Engineer: The target is a DUF2277 domain-containing protein from Nocardia, possibly just one domain of it: MRDNITLLRGLEPAATEQEIYAAALQYVRTVGGVSGLSTATKAAVDKAVTAIAAATTQLLADLPSHPTPSAADSPLRTGSD

The starting binder is a nanobody: EVQLVESGGGVVQPGGSLRLSCVASRIDIANSVIAWYRQTPGNQRDWLATITASGYTLYADSVKGRFTVSRDNAKNTVYLQMNSLRPEDTALYYCRDLFRDYWGQGTLVTVSS

Predicted complex (target, then binder):
């Protein structure tokens, strides 16, 4: 499984909603111990992921500009995806 | 094991519409996070849309207002409705289970220039 928790600040083009969502999902999966979704877990997981993605979006909007890493330096944007 | 199969691709005129299907086996689509991507030769796969297990949807700016992702749990299928197609929408289209990190094999969409 690719590591979606990675540097999103300063990407060109800017981090997409998907990249932010994927990082939030990986966080929730890891700390919640959720190996798969079920009818019993999906609402709690979606609620948590939505809240974390929103906070992450706000964080990236609020942080000062950062020297841009190359897209080739992000595991989310390599050609080996 | 888990399998995602895309279908519905074909040749369409600019301005036309297509609906793609992503049929899942051995997983319950109602409990899956499914995303659509497309790829042109020599380029990375571009994310288009995601539908979460609870039905929340996300769209890339490039397709907002033209593409709609939806799900039919009874058929274990996720759809991508593509309207107002343009030549730049020509690509190989994939669905992906984000939680399990499985990809389908792709379905080709060609919009004639």
């Amino acid at each position: 499984m690719r590591d979606n928790i990675t540097l999103l600040r300063g990407l060109e083009p800017a981090a997409t909603e998907q990249e932010i969502y994927a990082a939030a999902l990986q966080y929730v999966r890891t700390v919640g111990g959720v190996s798969g979704l079920s009818t019993a877990t999906k609402a709690a997981v979606d609620k948590a992921v939505t809240a974390i993605a929103a906070a992450t979006t706000q964080l990236l909007a609020d942080l000062p500009s950062h020297p841009t890493p190359s897209a080739a330096d992000s595991p989310l944007r390599t050609g080996s995806d | 094991e888990v399998q995602l199969v895309e279908s519905g691709g074909g040749v369409v005129q600019p301005g036309g519409s297509l609906r793609l299907s992503c049929v899942a086996s051995r997983i319950d689509i109602a409990n899956s996070v499914i995303a659509w991507y497309r790829q042109t030769p020599g380029n990375q796969r571009d994310w288009l849309a995601t539908i979460t297990a609870s039905g929340y949807t996300l769209y890339a700016d490039s397709v907002k207002g033209r593409f709609t992702v939806s799900r039919d749990n009874a058929k274990n299928t996720v759809y991508l409705q593509m309207n107002s197609l343009r030549p730049e929408d020509t690509a190989l289209y994939y669905c992906r289970d984000l939680f399990r990190d499985y990809w389908g094999q792709g379905t080709l969409v060609t919009v004639s220039s």

What does the site look like?

Analyst: Every structure and binding effect here is computed, not measured, and numbering is sequential along each chain, with no antibody scheme. The site is largely helical. The nanobody's Val33, Leu58 and Leu98 surround target Tyr21, while its CDR2 meets target Gln18, Lys42 and Asp46, and its CDR3 reaches target Leu25, Arg29 and Leu37. This design is our baseline until a trial improves on it.

Engineer: Is the binder predicted to attach better after V33P, in CDR1?

Analyst: No, about as before, so Val33 stays. Proline, also compact and nonpolar, keeps the packing against target Tyr21. Binder Ala30 loses its backbone hydrogen bond to target Lys42, while binder Asn31 gains contact with that lysine.

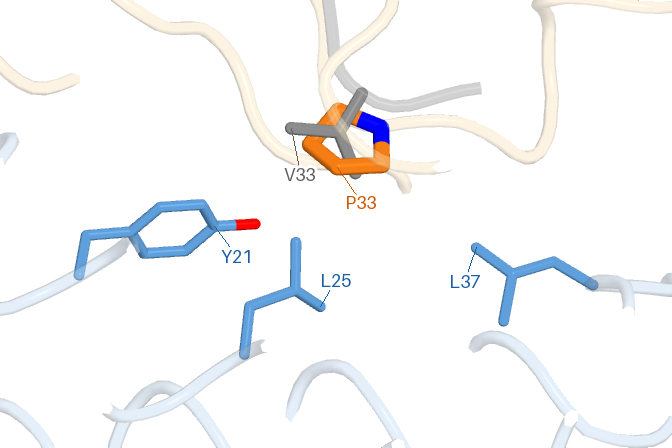
V33P beside target Tyr21, Leu25 and Leu37, with the old side chain gray, the new one orange and target residues blue. The close-ups each come from a single predicted structure, whose polar contacts are dashed; the discussion ignores those that don't recur across predictions.

Engineer: Is it a worse binder with A30Y in CDR1 and D101Q in CDR3?

Analyst: No, predicted binding is about the same, and neither is kept. Tyr30 retains the backbone hydrogen bond to target Lys42, adding another bond and some packing. Position 101 goes from grazing target Met1 and Arg2 to grazing Arg29. The added contacts bring the pair no clear benefit.

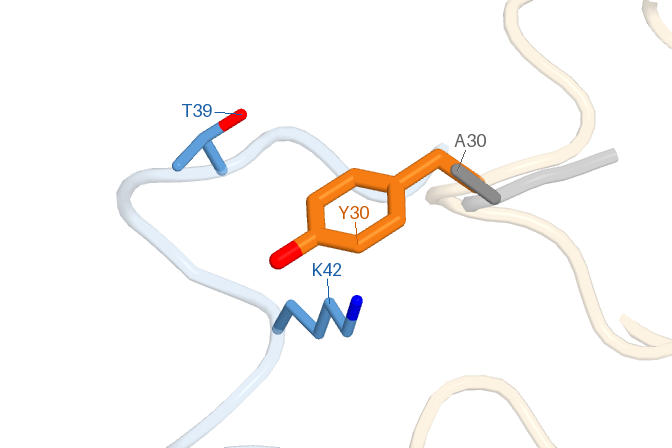
A30Y with target Thr39 and Lys42.

Engineer: Should the L58S variant, in CDR2, bind worse than the baseline?

Analyst: Yes, it is expected to bind worse. Leu58 lies against target Tyr21, and a small polar serine probably cannot cover that ring. The variant has no reliable placement, so this is an inference.

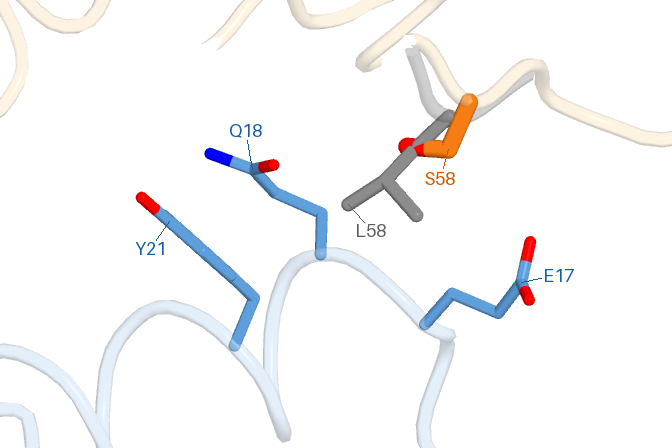
L58S laid onto the baseline pose, with target Glu17, Gln18 and Tyr21.

Engineer: Do F99L and D101N, both in CDR3, make the association less stable?

Analyst: No, it is predicted to become more stable, and this is the new baseline. Leu99 keeps phenylalanine's packing on target Leu25, Arg29 and Leu37 and its backbone hydrogen bond to Arg29, but gives up Val34, Ser35 and Gly36. Asn101 removes a negative charge and makes no steady contact. Leucine may fit the nonpolar patch more easily, but neither substitution can be credited alone.

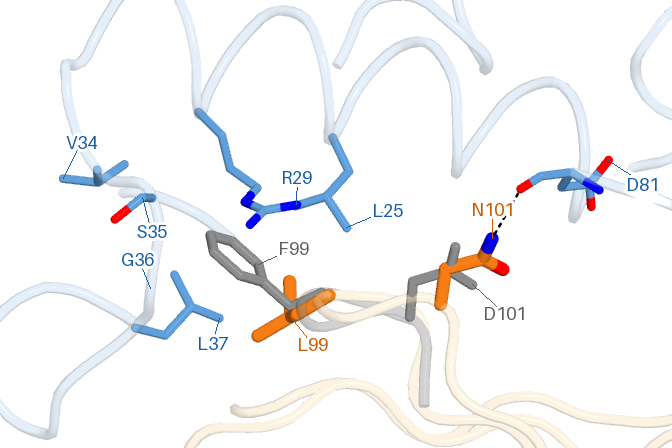
F99L and D101N with target Leu25, Arg29, the Val34 to Leu37 stretch and Asp81.

Engineer: Does it attach better in the predictions with L99Y and N101Y?

Analyst: No, far less well, so both are dropped. No dependable pose emerges. Two bulky, hydroxyl-bearing rings replace a well-packed leucine and a largely free asparagine, and this trial cannot divide the cost between them.

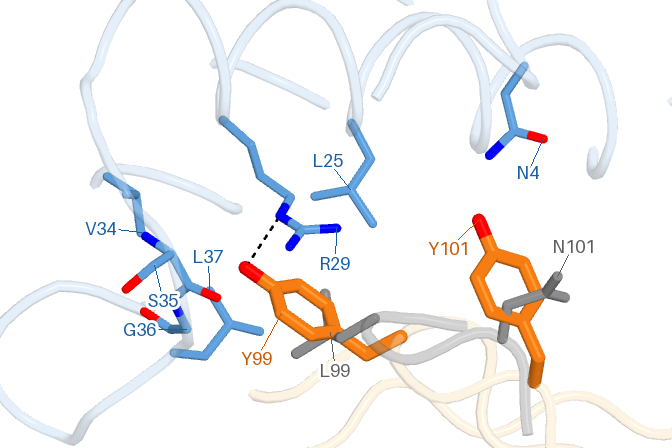
L99Y and N101Y with target Asn4, Leu25, Arg29 and Val34 to Leu37.

Engineer: Is it a worse binder after A53P, in CDR2?

Analyst: Yes, predicted binding is far worse. Ala53 sits against target Lys42. Proline restricts the backbone and removes its amide hydrogen, which may distort the loop, though the variant's position is too uncertain to tell.

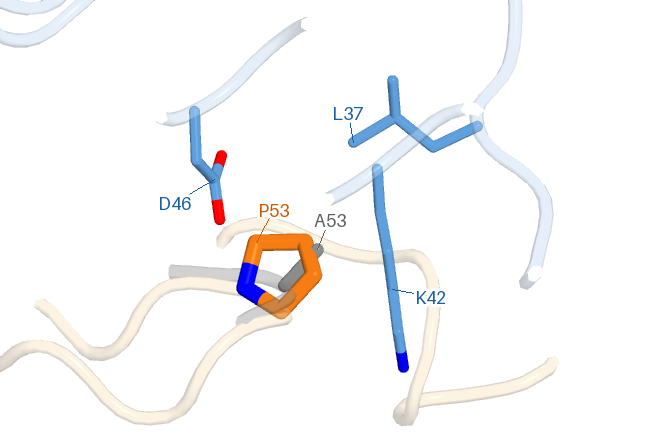
A53P laid onto the baseline pose, with target Leu37, Lys42 and Asp46.

Engineer: Should combining N31S in CDR1 with S54T in CDR2 weaken binding?

Analyst: Yes, the prediction falls below the baseline, with no trustworthy pose. Asn31 touches target Leu37 and Ser38 and hydrogen-bonds to the Thr39 backbone, while Ser54 bonds to target Asp46 through both backbone and side chain. Serine may be too short at 31, or threonine's methyl may crowd 54.

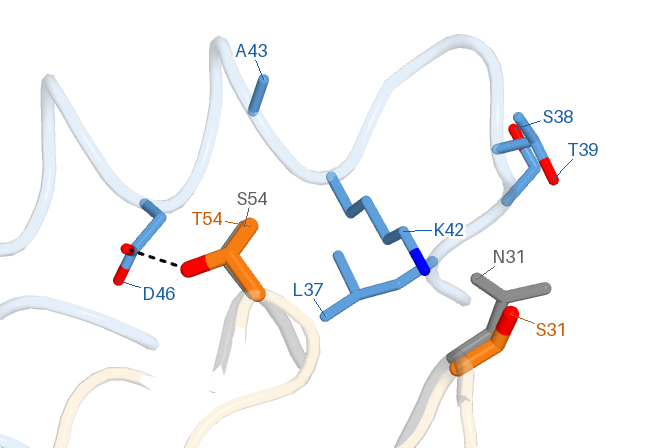
N31S and S54T with target Leu37, Ser38, Thr39, Lys42 and Asp46.

Engineer: Does L99H destabilize the association?

Analyst: Yes, the modelled association is far less stable, and the binder has no clear placement. Histidine's polar ring is probably a poor substitute for leucine against target Leu25, Leu37 and the hydrocarbon stem of Arg29.

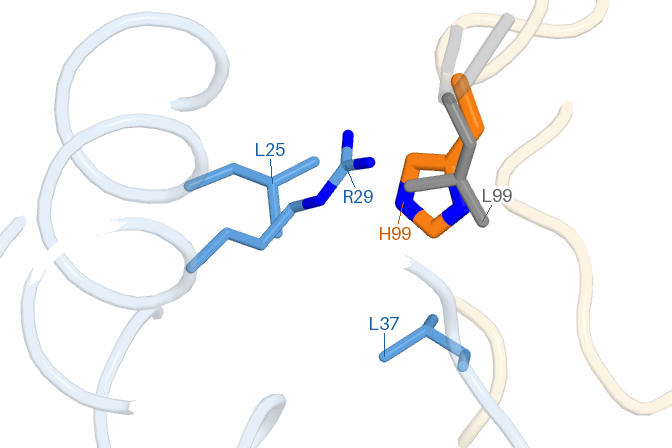
L99H with target Leu25, Arg29 and Leu37.

Engineer: Is attachment expected to improve with N101E?

Analyst: No, it attaches less well. Where asparagine has no steady partner, glutamate only brushes target Met1 and Arg2. Binder Leu98 loses its packing on target Tyr21, and binder Arg96 comes near the similarly charged target Arg2. An acid here may unsettle CDR3 without earning a salt bridge.

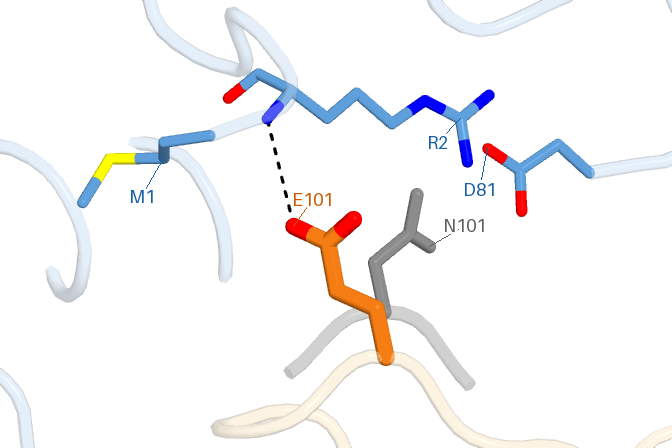
N101E with target Met1, Arg2 and Asp81.

Engineer: Is it a worse binder with S54Q?

Analyst: Yes, it is predicted to bind worse, and in a different pose. Serine's hydrogen bonds and packing with target Asp46 give way to a faint contact with target Thr50. Glutamine is polar too, but seems too long for this close approach.

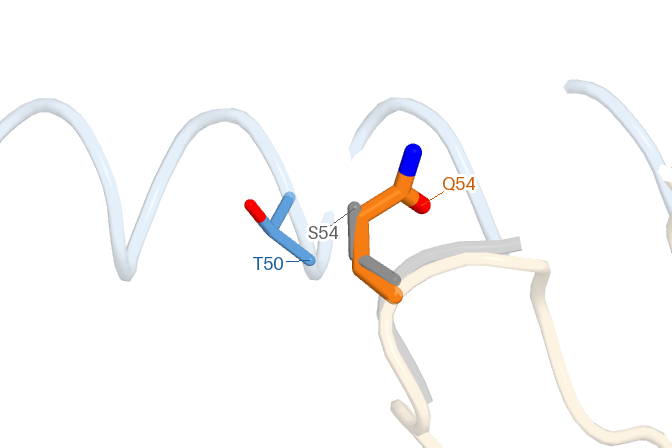
S54Q near target Thr50, with the old binder laid onto the new pose.

Engineer: Should the L58N variant bind worse than the baseline?

Analyst: Yes, far worse by prediction, with no credible pose. Asparagine is near leucine in size, so together with the serine result this suggests that target Tyr21 needs a nonpolar partner here.

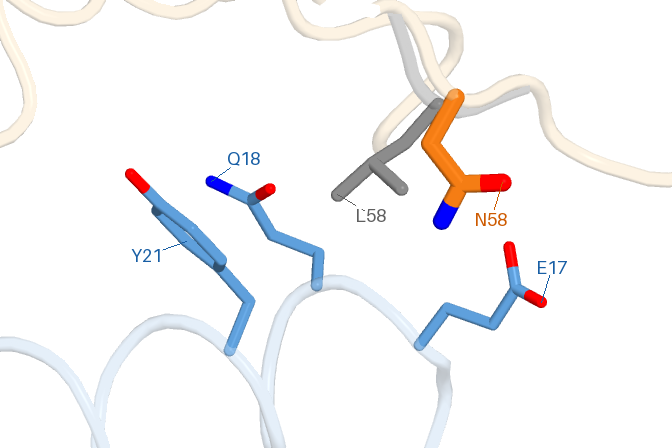
L58N laid onto the baseline pose, with target Glu17, Gln18 and Tyr21.

Engineer: Does L99Y alone make the association less stable?

Analyst: Yes, computed stability drops, though less than with N101Y alongside. The pose is unresolved. Phenylalanine fits against target Leu25 and Leu37 in the starting design, so tyrosine's hydroxyl, through its polarity or extra reach, is a likelier problem than the ring.

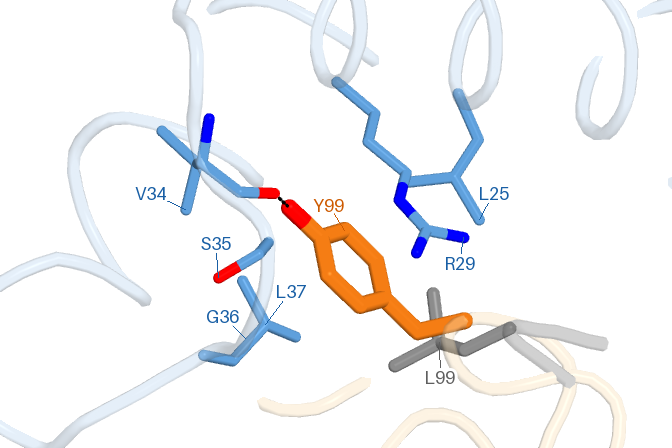
L99Y with target Leu25, Arg29 and Val34 to Leu37.

Engineer: Is the binder predicted to attach better after S54P?

Analyst: No, far less well, and it cannot be placed with confidence. Proline has neither the hydroxyl nor the amide hydrogen that serine offers target Asp46, and it may also bend CDR2 out of shape.

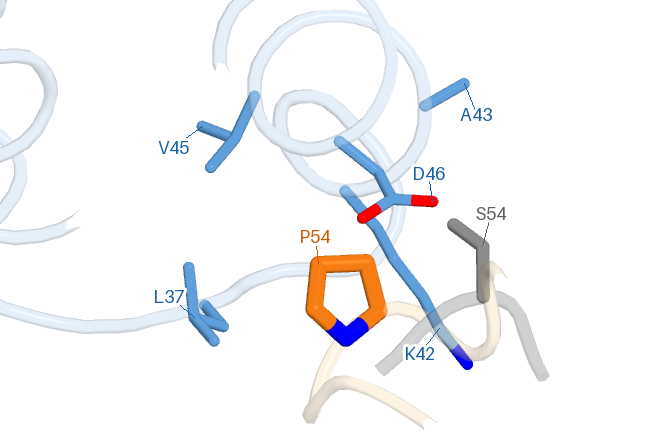
S54P with target Leu37, Lys42, Ala43, Val45 and Asp46.

Engineer: Is it a worse binder with Y56N, in CDR2?

Analyst: No, it is predicted to bind better, and becomes the baseline. Both residues only skim target Thr50, and binder Arg96 now lies near target Arg2, an unfavorable pairing. The contacts do not explain the gain, though a smaller polar residue may suit this edge near target Asp46.

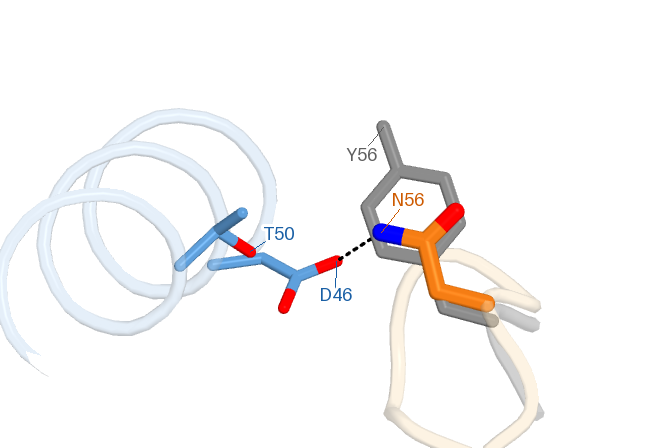
Y56N with target Asp46 and Thr50.

Engineer: Should R96H, at the base of CDR3, weaken binding?

Analyst: No, binding is expected to strengthen, so it joins the baseline. Mostly neutral histidine lightly touches target Leu76 and probably relieves the repulsion from target Arg2. Framework Arg45 gains a backbone-to-backbone hydrogen bond with target Arg77 and packs on target Gly79, and binder Thr50 packs on target Gln18. The gain comes despite lost hydrogen bonds from binder Tyr37 and Trp47 to Gln18, and from Ser54 to Asp46.

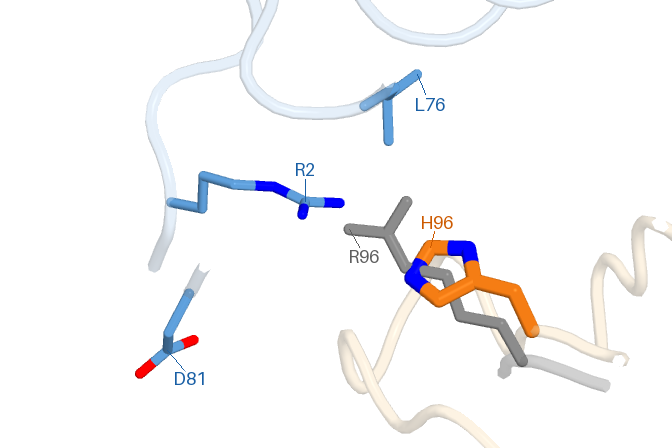
R96H with target Arg2, Leu76 and Asp81.

Engineer: Does N101H make the association less stable?

Analyst: No, predicted stability is about the same, so Asn101 stays. In this baseline it rests on target Arg2 and hydrogen-bonds to target Asp81. Histidine does both and adds packing on Asp81, to which binder His96 also bonds. Either polar side chain seems adequate.

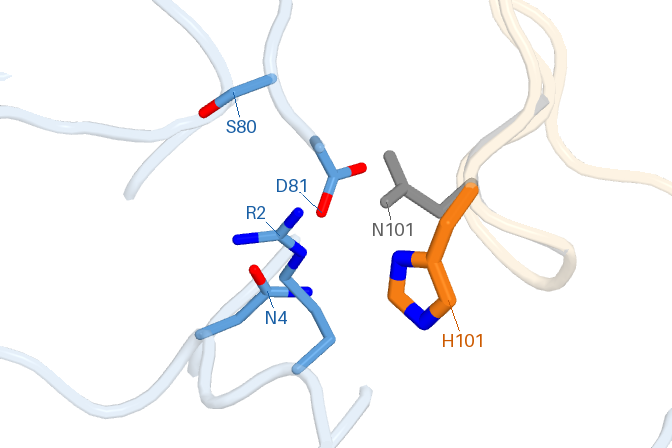
N101H with target Arg2, Asn4, Ser80 and Asp81.

Engineer: Is attachment predicted to improve with T50G, in CDR2?

Analyst: No, it is far weaker, with no convincing pose. Binder Thr50 both hydrogen-bonds to and packs on target Gln18. Glycine has no side chain for either job and may also loosen the strand.

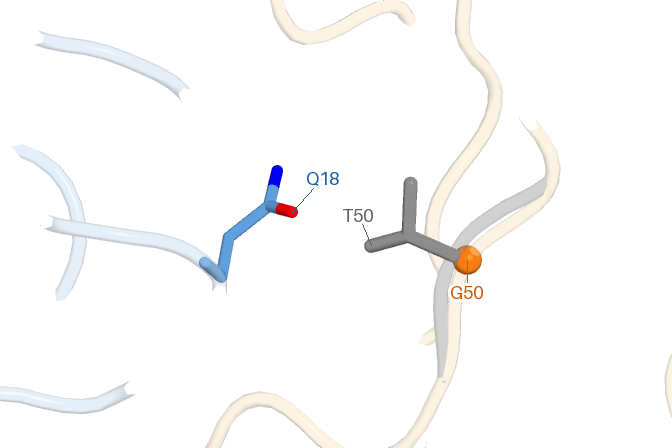
T50G laid onto the baseline pose, with target Gln18.

Engineer: Which design comes out best overall?

Analyst: The one carrying Y56N, R96H, F99L and D101N, predicted to bind far better than the start, with moderate confidence in its interface: EVQLVESGGGVVQPGGSLRLSCVASRIDIANSVIAWYRQTPGNQRDWLATITASGNTLYADSVKGRFTVSRDNAKNTVYLQMNSLRPEDTALYYCHDLLRNYWGQGTLVTVSS

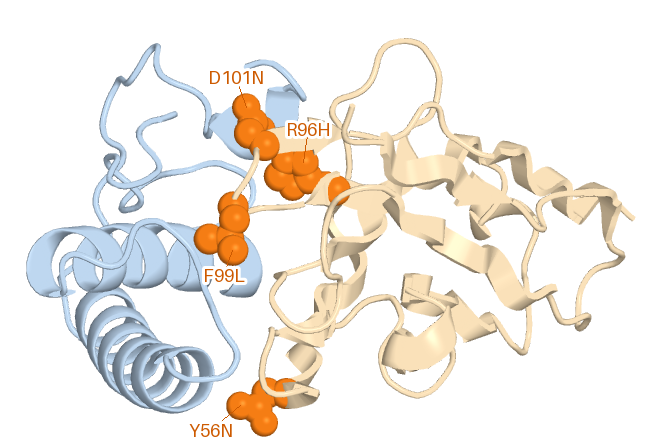
The whole final complex, with the target pale blue, the binder pale orange and side chains that differ from the start as orange spheres.

Engineer: What does this target want from a binder?

Analyst: The predictions favor nonpolar cover at two places: binder Leu58, with Val33 and Leu98, around target Tyr21, and binder Leu99 against target Leu25, Arg29 and Leu37.

In CDR2 they favor small side chains. Binder Thr50 bonds to target Gln18, Ala53 and Ser54 fit closely against target Lys42 and Asp46, and Thr52 and Asn56 hydrogen-bond to Asp46 in the final model. Near target Arg2 and Asp81, they favor largely uncharged polar residues: histidine at binder position 96, and asparagine or histidine at 101. The framework adds contacts with target Leu76, Arg77 and Gly79.

They disfavor polar groups at binder positions 58 and 99, proline at 53 or 54, a long side chain at 54, glycine at 50, arginine at 96 and glutamate at 101.